A tyrosine on a strand of the target, a Mub B2-like domain-containing protein from Microbacteriaceae, was the landmark of this site: several heavy-chain side chains of the starting antibody Fv gathered around it. All structures and binding effects described here were computed, and none was measured.

Target sequence: MSLDQYPASSQSDGRHKIAFVPYGADVNPLSVATLKADTTKNVTYSFTPDGFAHAVTQATVEDKRYTGEQDLSRPGKTTETLEVKYVDSEDPNSAAQTFPKDTAGWFVRRKVIPNATDWTKDQLVDVISVIAGVQRPDAPAENGVDTTTQGMYITAPTQYRQKLVV

Starting design: VH: EVQLVQSGAEVKKPGSSVKVSCKASGYTFSKAVFSWVRQAPGQGLEWMGVIALMFDATNYAQKFQGRVTITADESTSTAYMELSSLRSEDTAVYYCAREDIDVEDTELYWGQGTLVTVSS VL: NFMLTQPHSVSESPGKTVTISCTRSSGNIGLAWVQWYQQRPGSAPTTVIYENDERASGVPDRFSGSIDSSSNSASLTISGLKTEDEADYYCQSYDTYRHEGVFGGGTKLTVL

The predicted pose of the binder on its target:
Amino acid sequence: MSLDQYPASSQSDGRHKIAFVPYGADVNPLSVATLKADTTKNVTYSFTPDGFAHAVTQATVEDKRYTGEQDLSRPGKTTETLEVKYVDSEDPNSAAQTFPKDTAGWFVRRKVIPNATDWTKDQLVDVISVIAGVQRPDAPAENGVDTTTQGMYITAPTQYRQKLVV
Amino acid sequence: EVQLVQSGAEVKKPGSSVKVSCKASGYTFSKAVFSWVRQAPGQGLEWMGVIALMFDATNYAQKFQGRVTITADESTSTAYMELSSLRSEDTAVYYCAREDIDVEDTELYWGQGTLVTVSS
Amino acid sequence: NFMLTQPHSVSESPGKTVTISCTRSSGNIGLAWVQWYQQRPGSAPTTVIYENDERASGVPDRFSGSIDSSSNSASLTISGLKTEDEADYYCQSYDTYRHEGVFGGGTKLTVL
Repeated sequence: MSLDQYPASSQSDGRHKIAFVPYGADVNPLSVATLKADTTKNVTYSFTPDGFAHAVTQATVEDKRYTGEQDLSRPGKTTETLEVKYVDSEDPNSAAQTFPKDTAGWFVRRKVIPNATDWTKDQLVDVISVIAGVQRPDAPAENGVDTTTQGMYITAPTQYRQKLVV
Repeated sequence: EVQLVQSGAEVKKPGSSVKVSCKASGYTFSKAVFSWVRQAPGQGLEWMGVIALMFDATNYAQKFQGRVTITADESTSTAYMELSSLRSEDTAVYYCAREDIDVEDTELYWGQGTLVTVSS
Repeated sequence: NFMLTQPHSVSESPGKTVTISCTRSSGNIGLAWVQWYQQRPGSAPTTVIYENDERASGVPDRFSGSIDSSSNSASLTISGLKTEDEADYYCQSYDTYRHEGVFGGGTKLTVL
């Protein structure tokens, strides 16, 4: 089985940066200034290793010739889901404190570039529009780290590979 | 096939509240996303709010924030919209509309509408 | 926030083709899916098009939806018009900035 898209990871490769931009910000176009604003939270390191589970499934994309050039039968519906899992924390900048139930906003995910690299013009990001679901505390882990699982209602098509502006 | 049956017409006085029900059938209720939409006489459609049951996520149009509450009862497969502090301009037909998450067919299915009349 | 602007009314003869526009006032029309609803007098709306261009169940293939980024608009096209197509038509999108549904003002289609 292959996922259409891997969840973001806080693991050793360090090439996934995830921010949450709350409702009220201007994301069309998405600027470096918006991502650096105090209201935008870098939540990359709050997530467990597979704790940003954005799954995207599109029914008929296995053969470029089949889908791309001549008599394109429409691609099947694109199905998106997002479930997050993060470490419980009282840190006001953590995921746990950033999107309680019914918080509206956008996850902004940057891939490939090392996490520590700051936001700059022309970086490519994915923008996922969400309303946060109920926070569901997980059963205690064997390692004693308390975590929470939370589903996200995706409210619009994810905008992929958007260039950051200034 | 999804079918939505709404509660009957109501006549209300200004300052009171109304709660409209929307009973769903056809398939799994827990994947449902219910939107509530109203239409004043001779006017267009107006979006009020949404509930996504799988996540218990809700949001309301700014115009109705503080007056509208959207809920659902899984045991009866019924969604509800409650509008408080009613005024005469709230006279409208109220529709529920349902789509589902994580399915191929996300078309919106509409209830038959519920007329709410606010008059003294 | 943005508005979706539709012509107030359109008319065309049976058998002809009509296109109803839905123009987004600010932001990109492609930020959210566009739906189209048909409402006959005295009836609830029914879905005609969802996700920009997908026909709803039971909708004839003479109905089609499209998006045009250059004019920042969506269109509903009805070919082979029939008198039963006479109805009000609404476009709808989602304001991802305010996380609210937005309807166009509606278009009355008359089939002469």

Antibody residues are marked HC (heavy chain) or LC (light chain) and numbered sequentially along each chain; unmarked residues are the target's. The landmark, Tyr153, met HC Val33, HC Val50, HC Ala52 and HC Phe55, while the LC reached loops around Tyr23 and Pro157.

## Mutant 1: LC Gly27 to Pro

LC Gly27, in CDR-L1, only grazed target Asn28 before it was changed to Pro. By the model's reckoning, the mutant was a stronger binder than the starting design, and it was carried forward. The proline made no lasting target contact, although HC Asp56 gained a salt bridge with Lys101. Proline restricts the backbone, so it may have steadied the loop.

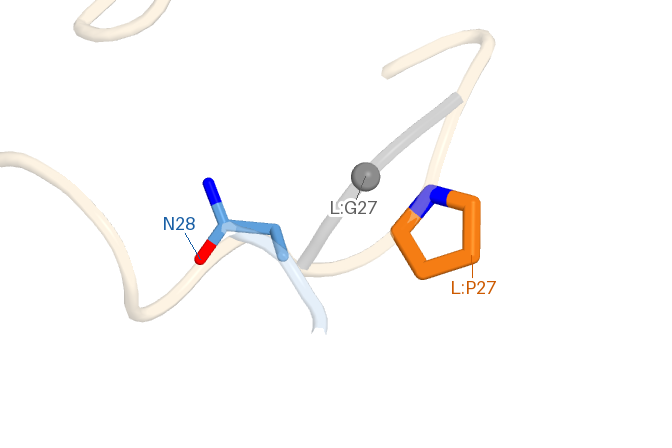
LC Gly27 to Pro near target Asn28, with the old residue in gray, the new in orange and the target in blue. Here and below, any dashes link polar atoms that lie close in one sampled model; the description keeps to bonds found in a majority of the models.

## Mutant 2: HC Ala57 to Lys, HC Val103 to Ile

Lys replaced HC Ala57, which rested on Ile131, and Ile replaced HC Val103, which brushed Lys77 and Thr79. The mutant was predicted to bind far less avidly than the best design so far. No reliable pose emerged. A long, charged side chain beside hydrophobic Ile131 was a plausible cause, but the replacements were not separated.

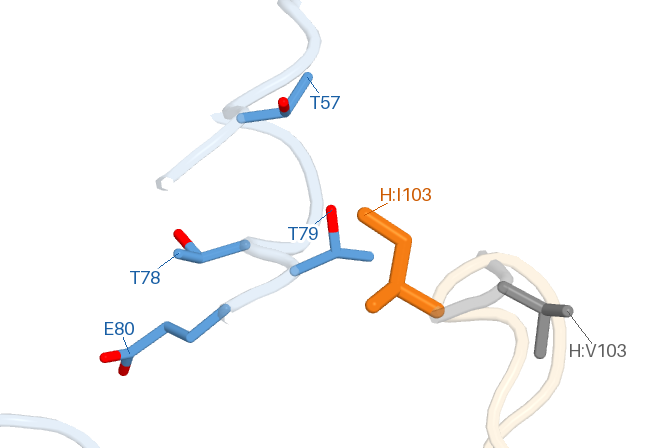
HC Val103 to Ile, overlaid on the earlier pose, with target Thr57, Thr78, Thr79 and Glu80.

## Mutant 3: HC Ala52 to Tyr, LC His99 to Phe

HC Ala52, against Tyr153, became Tyr, while LC His99, touching Tyr23, Ala104, Gly105, Trp106, Ser129 and Val130, became Phe. The complex was expected to form far less readily than with the best design so far. The antibody could not be placed with confidence, leaving open which replacement was responsible.

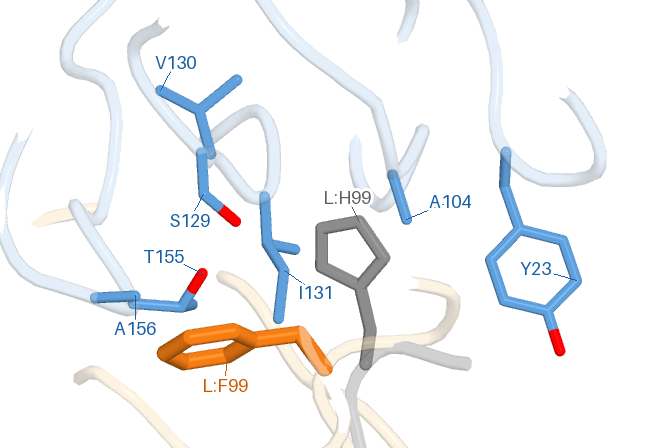
LC His99 to Phe, overlaid on the earlier pose, with target residues including Tyr23, Ile131 and Thr155.

## Mutant 4: HC Asp56 to Tyr

Tyr replaced HC Asp56, which touched Val134 and held Lys101 through packing, a backbone hydrogen bond and a salt bridge. The modelled interface became weaker than that of the best design so far. Tyr kept the hydrogen bond and the Val134 contact but neither packed against the lysine nor paired with its charge, which probably explained the decline.

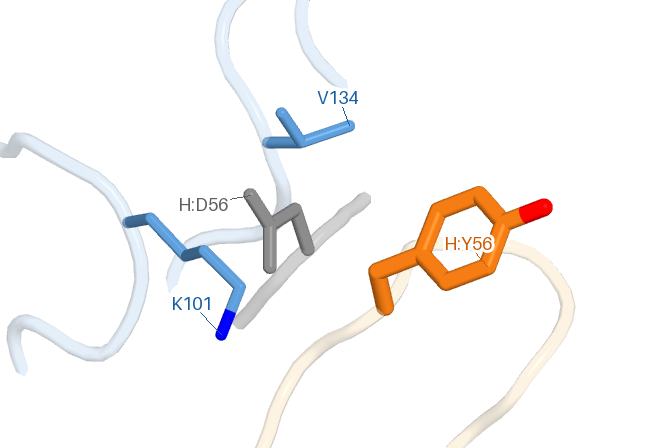
HC Asp56 to Tyr beside target Lys101 and Val134.

## Mutant 5: HC Asn59 to Tyr

HC Asn59, a CDR-H2 residue lying against Ile131, was changed to Tyr. The model rated this a far weaker binder than the best design so far. Tyr kept Ile131 and added Ala104, while the HC Asp56 salt bridge disappeared. The bulky ring may have disturbed the loop's fit despite touching more of the target.

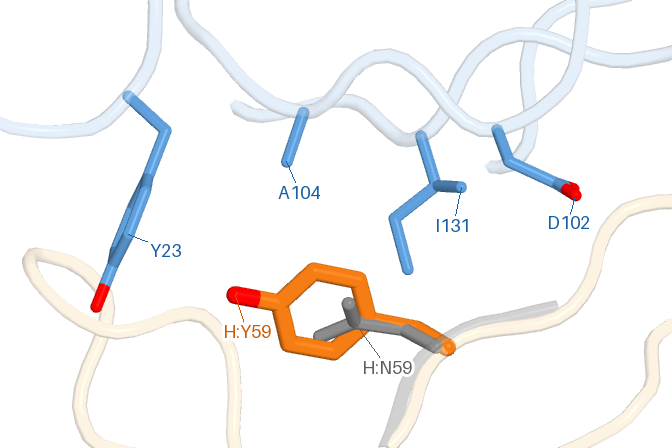
HC Asn59 to Tyr with target Tyr23, Asp102, Ala104 and Ile131.

## Mutant 6: HC Ile101 to Leu, LC His99 to Met

Leu replaced HC Ile101, a CDR-H3 residue then touching Tyr153, and Met replaced LC His99 on the patch around Tyr23 and Trp106. The mutant was predicted to bind less avidly than the best design so far. Leu still met Tyr153, and Met kept most of the patch but lost Ser129 and Val130. Either altered shape could have fitted less well.

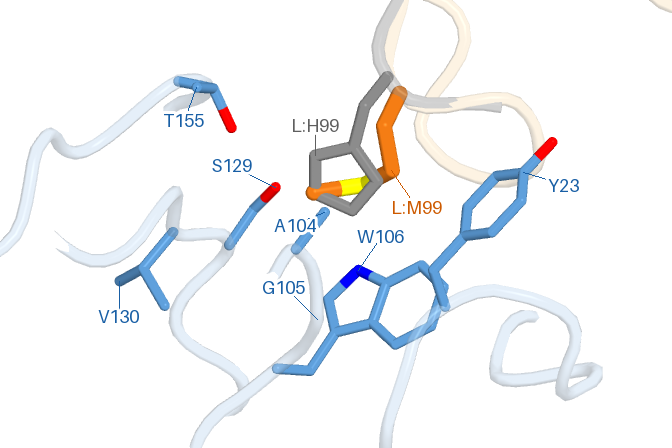
LC His99 to Met among target residues including Tyr23, Trp106, Ser129 and Val130.

## Mutant 7: LC His99 to Phe

LC His99, on that same patch, was changed to Phe alone. The complex was expected to form more readily than with the best design so far, and the replacement was kept.

Phe lay against Tyr23, Ile131 and Thr155, and its backbone hydrogen-bonded to Tyr23. LC Trp33 gained Thr155 and Ala156, and LC Tyr97 gained a main-chain hydrogen bond with Gly24, although the HC Asp56 salt bridge was lost. A nonpolar ring probably suited this surface better than polar His or flexible Met. Suspicion for mutant 3 now fell on HC Ala52 to Tyr.

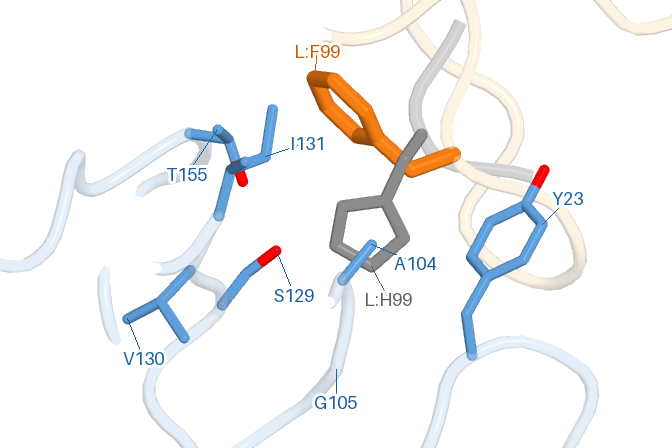
LC His99 to Phe among target residues including Tyr23, Ile131 and Thr155.

## Mutant 8: HC Phe55 to Glu, LC Asn28 to Gly

Glu replaced HC Phe55, which lay along Gly151, Met152 and Tyr153 and shared a main-chain hydrogen bond with Val134. Gly replaced LC Asn28, which scarcely reached target Asn28. The modelled interface became stronger than that of the best design so far, and both replacements were carried forward.

Glu preserved the old contacts, so they did not require a ring, and Gly had no stable partner. HC Asp56 traded packing on Lys101 for the salt bridge, HC Ile101 left Tyr153, and LC Arg55 approached the like-charged Arg65. Neither replacement could be credited alone.

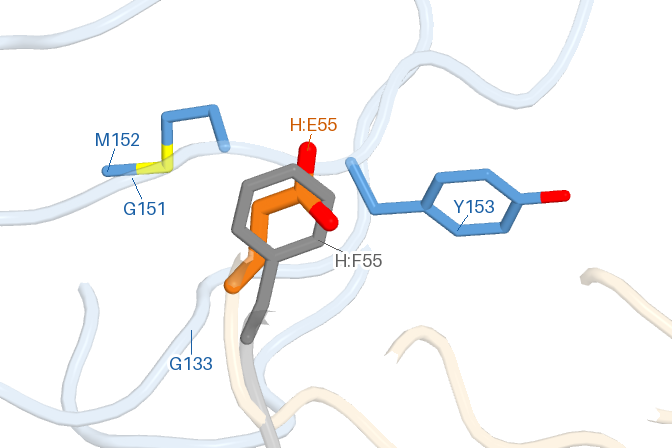
HC Phe55 to Glu with target Gly133, Gly151, Met152 and Tyr153.

## Mutant 9: HC Glu55 to His

HC Glu55, along the strand bearing Tyr153, was changed to His. By the model's reckoning, this was a weaker binder than the best design so far. His retained the contacts and even added a hydrogen bond to the Met152 backbone, while LC Phe99 lost its packing on Tyr23. That shift or the missing negative charge may have mattered, but the contacts gave no clear answer.

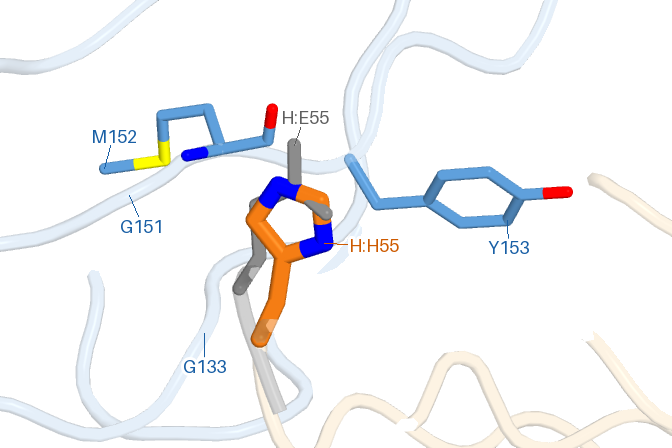
HC Glu55 to His with target Gly133, Gly151, Met152 and Tyr153.

## Mutant 10: HC Ile101 to Leu, LC Phe99 to Met

HC Ile101, now touching Lys77 and bonding to it through its backbone, became Leu. LC Phe99, against Tyr23, Ile131 and Thr155, became Met. The mutant was predicted to bind far less avidly than the best design so far.

Leu had no persistent contact, and Lys77 also lost LC Tyr50 and its salt bridge with LC Glu51. Met left Ile131 and Thr155 for roughly the patch His had occupied. Loosening both regions probably contributed, in unknown shares.

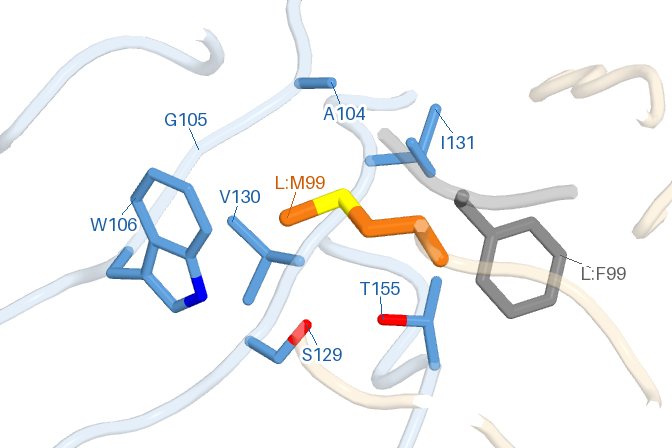
LC Phe99 to Met among target residues including Trp106, Ile131 and Thr155.

## Mutant 11: LC Arg55 to Lys

Lys replaced LC Arg55, a framework residue close to Arg65 and Arg74. The complex was expected to form about as readily as with the best design so far, and the replacement was not kept. Lys had no regular target contact, suggesting that the nearby like charges had cost little.

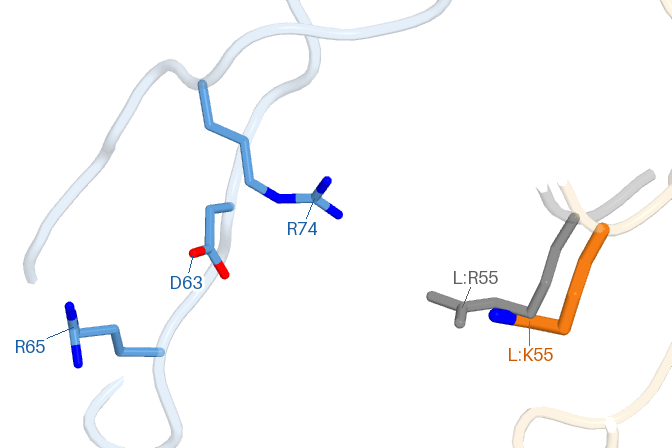
LC Arg55 to Lys near target Asp63, Arg65 and Arg74.

## Mutant 12: HC Ala57 to Thr

HC Ala57, resting on Ile131, was changed to Thr. The modelled interface became far weaker than that of the best design so far, with no dependable pose. Together with the Lys in mutant 2, this suggested a space with room for little more than a methyl group.

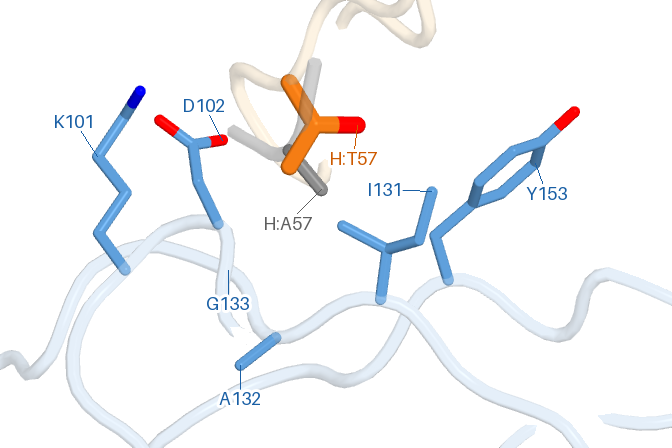
HC Ala57 to Thr among target residues including Lys101, Ile131 and Tyr153.

## Mutant 13: HC Val33 to Thr, HC Asp56 to Ser

Thr replaced HC Val33, the CDR-H1 contact with Tyr153, and Ser replaced HC Asp56, the charge partner of Lys101. The model rated the mutant a weaker binder than the best design so far. Thr still touched Tyr153, and Ser kept the backbone hydrogen bond and Val134 contact without the salt bridge. That loss echoed mutant 4, though added polarity beside Tyr153 may also have counted.

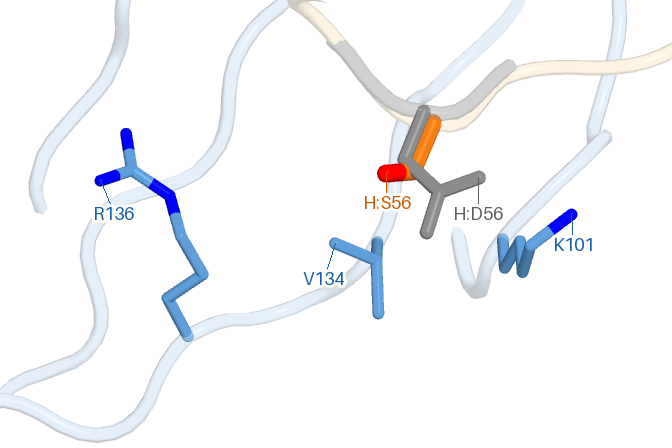
HC Asp56 to Ser with target Lys101, Val134 and Arg136.

## Mutant 14: HC Ala52 to Tyr

HC Ala52, against Tyr153, was changed to Tyr alone. The mutant was predicted to bind far less avidly than the best design so far, and its placement was uncertain. A large ring probably could not fit where alanine met the target tyrosine, which would also account for mutant 3.

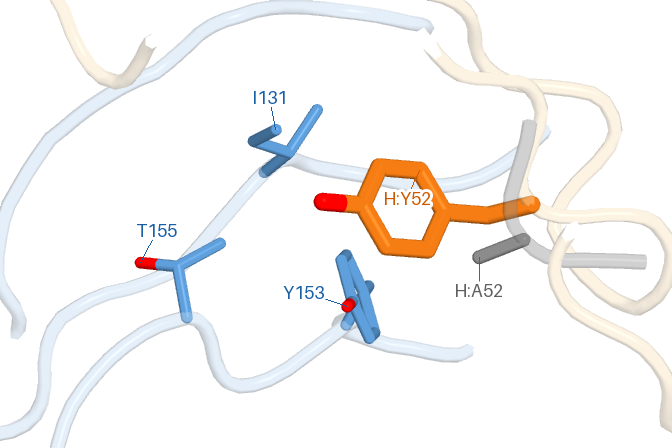
HC Ala52 to Tyr, overlaid on the earlier pose, with target Ile131, Tyr153 and Thr155.

## Mutant 15: HC Thr58 to Tyr

Tyr replaced HC Thr58, whose backbone and side chain both hydrogen-bonded to target Asp102. The complex was expected to form far less readily than with the best design so far. No trustworthy pose resulted. Tyr carries its hydroxyl much farther from the backbone and probably could not reproduce threonine's compact grip.

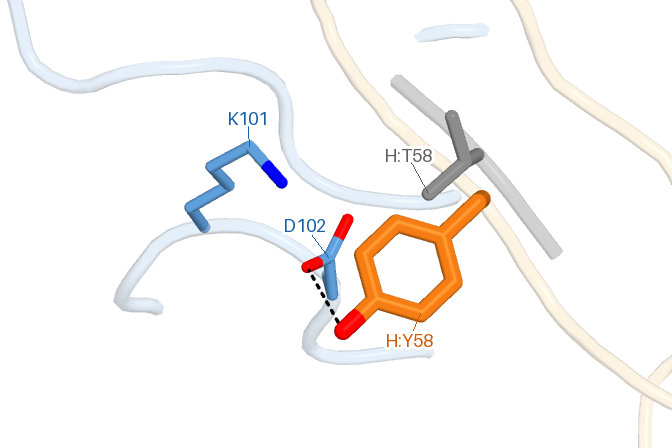
HC Thr58 to Tyr beside target Lys101 and Asp102.

## Mutant 16: LC Tyr97 to Phe, LC Arg98 to Thr

In CDR-L3, Phe replaced LC Tyr97, which touched Ala25 and Asp26 and shared a main-chain hydrogen bond with Gly24. Thr replaced LC Arg98, which skimmed Tyr23. The modelled interface became weaker than that of the best design so far.

Phe stayed with Gly24 and Ala25 but lost Asp26, Thr remained marginal, and LC Tyr50 left Lys77. The missing tyrosine hydroxyl was one possible cause and the lost arginine charge another.

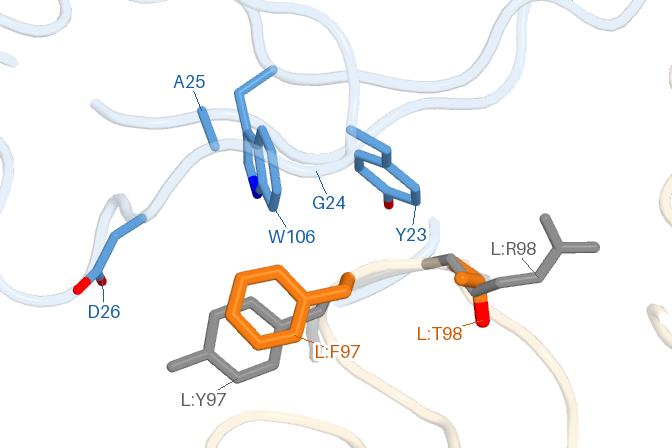
LC Tyr97 to Phe and LC Arg98 to Thr with target Tyr23, Gly24, Ala25, Asp26 and Trp106.

## The best design and what the target favored

Mutant 8 was the best overall, predicted to bind far better than the start and with a confidently modelled interface. It carried HC Phe55 to Glu, LC Gly27 to Pro, LC Asn28 to Gly and LC His99 to Phe.

Final design: VH: EVQLVQSGAEVKKPGSSVKVSCKASGYTFSKAVFSWVRQAPGQGLEWMGVIALMEDATNYAQKFQGRVTITADESTSTAYMELSSLRSEDTAVYYCAREDIDVEDTELYWGQGTLVTVSS VL: NFMLTQPHSVSESPGKTVTISCTRSSPGIGLAWVQWYQQRPGSAPTTVIYENDERASGVPDRFSGSIDSSSNSASLTISGLKTEDEADYYCQSYDTYRFEGVFGGGTKLTVL

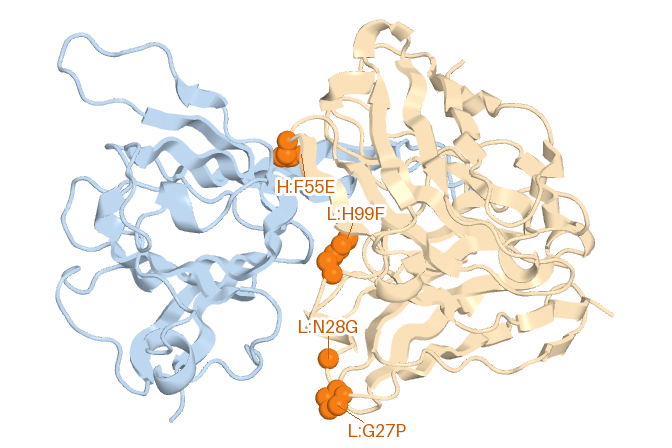
The final complex, with the target in pale blue, the binder in pale orange and the changed side chains as orange spheres.

The predictions favored a close-fitting CDR-H2: small HC Ala52 and HC Ala57 against Tyr153 and Ile131, HC Thr58 hydrogen-bonded to Asp102, compact HC Asn59, and acidic HC Asp56 beside Lys101. At HC position 55, Glu fared better than His, though its advantage over Phe was never isolated.

In the LC, they favored Pro at position 27 and a nonpolar ring at position 99, facing Tyr23, Ile131 and Thr155. Paired replacements gave less certain support for keeping HC Val33, HC Ile101 and LC Tyr97. Above all, the predictions argued against added bulk at HC positions 52, 57, 58 and 59.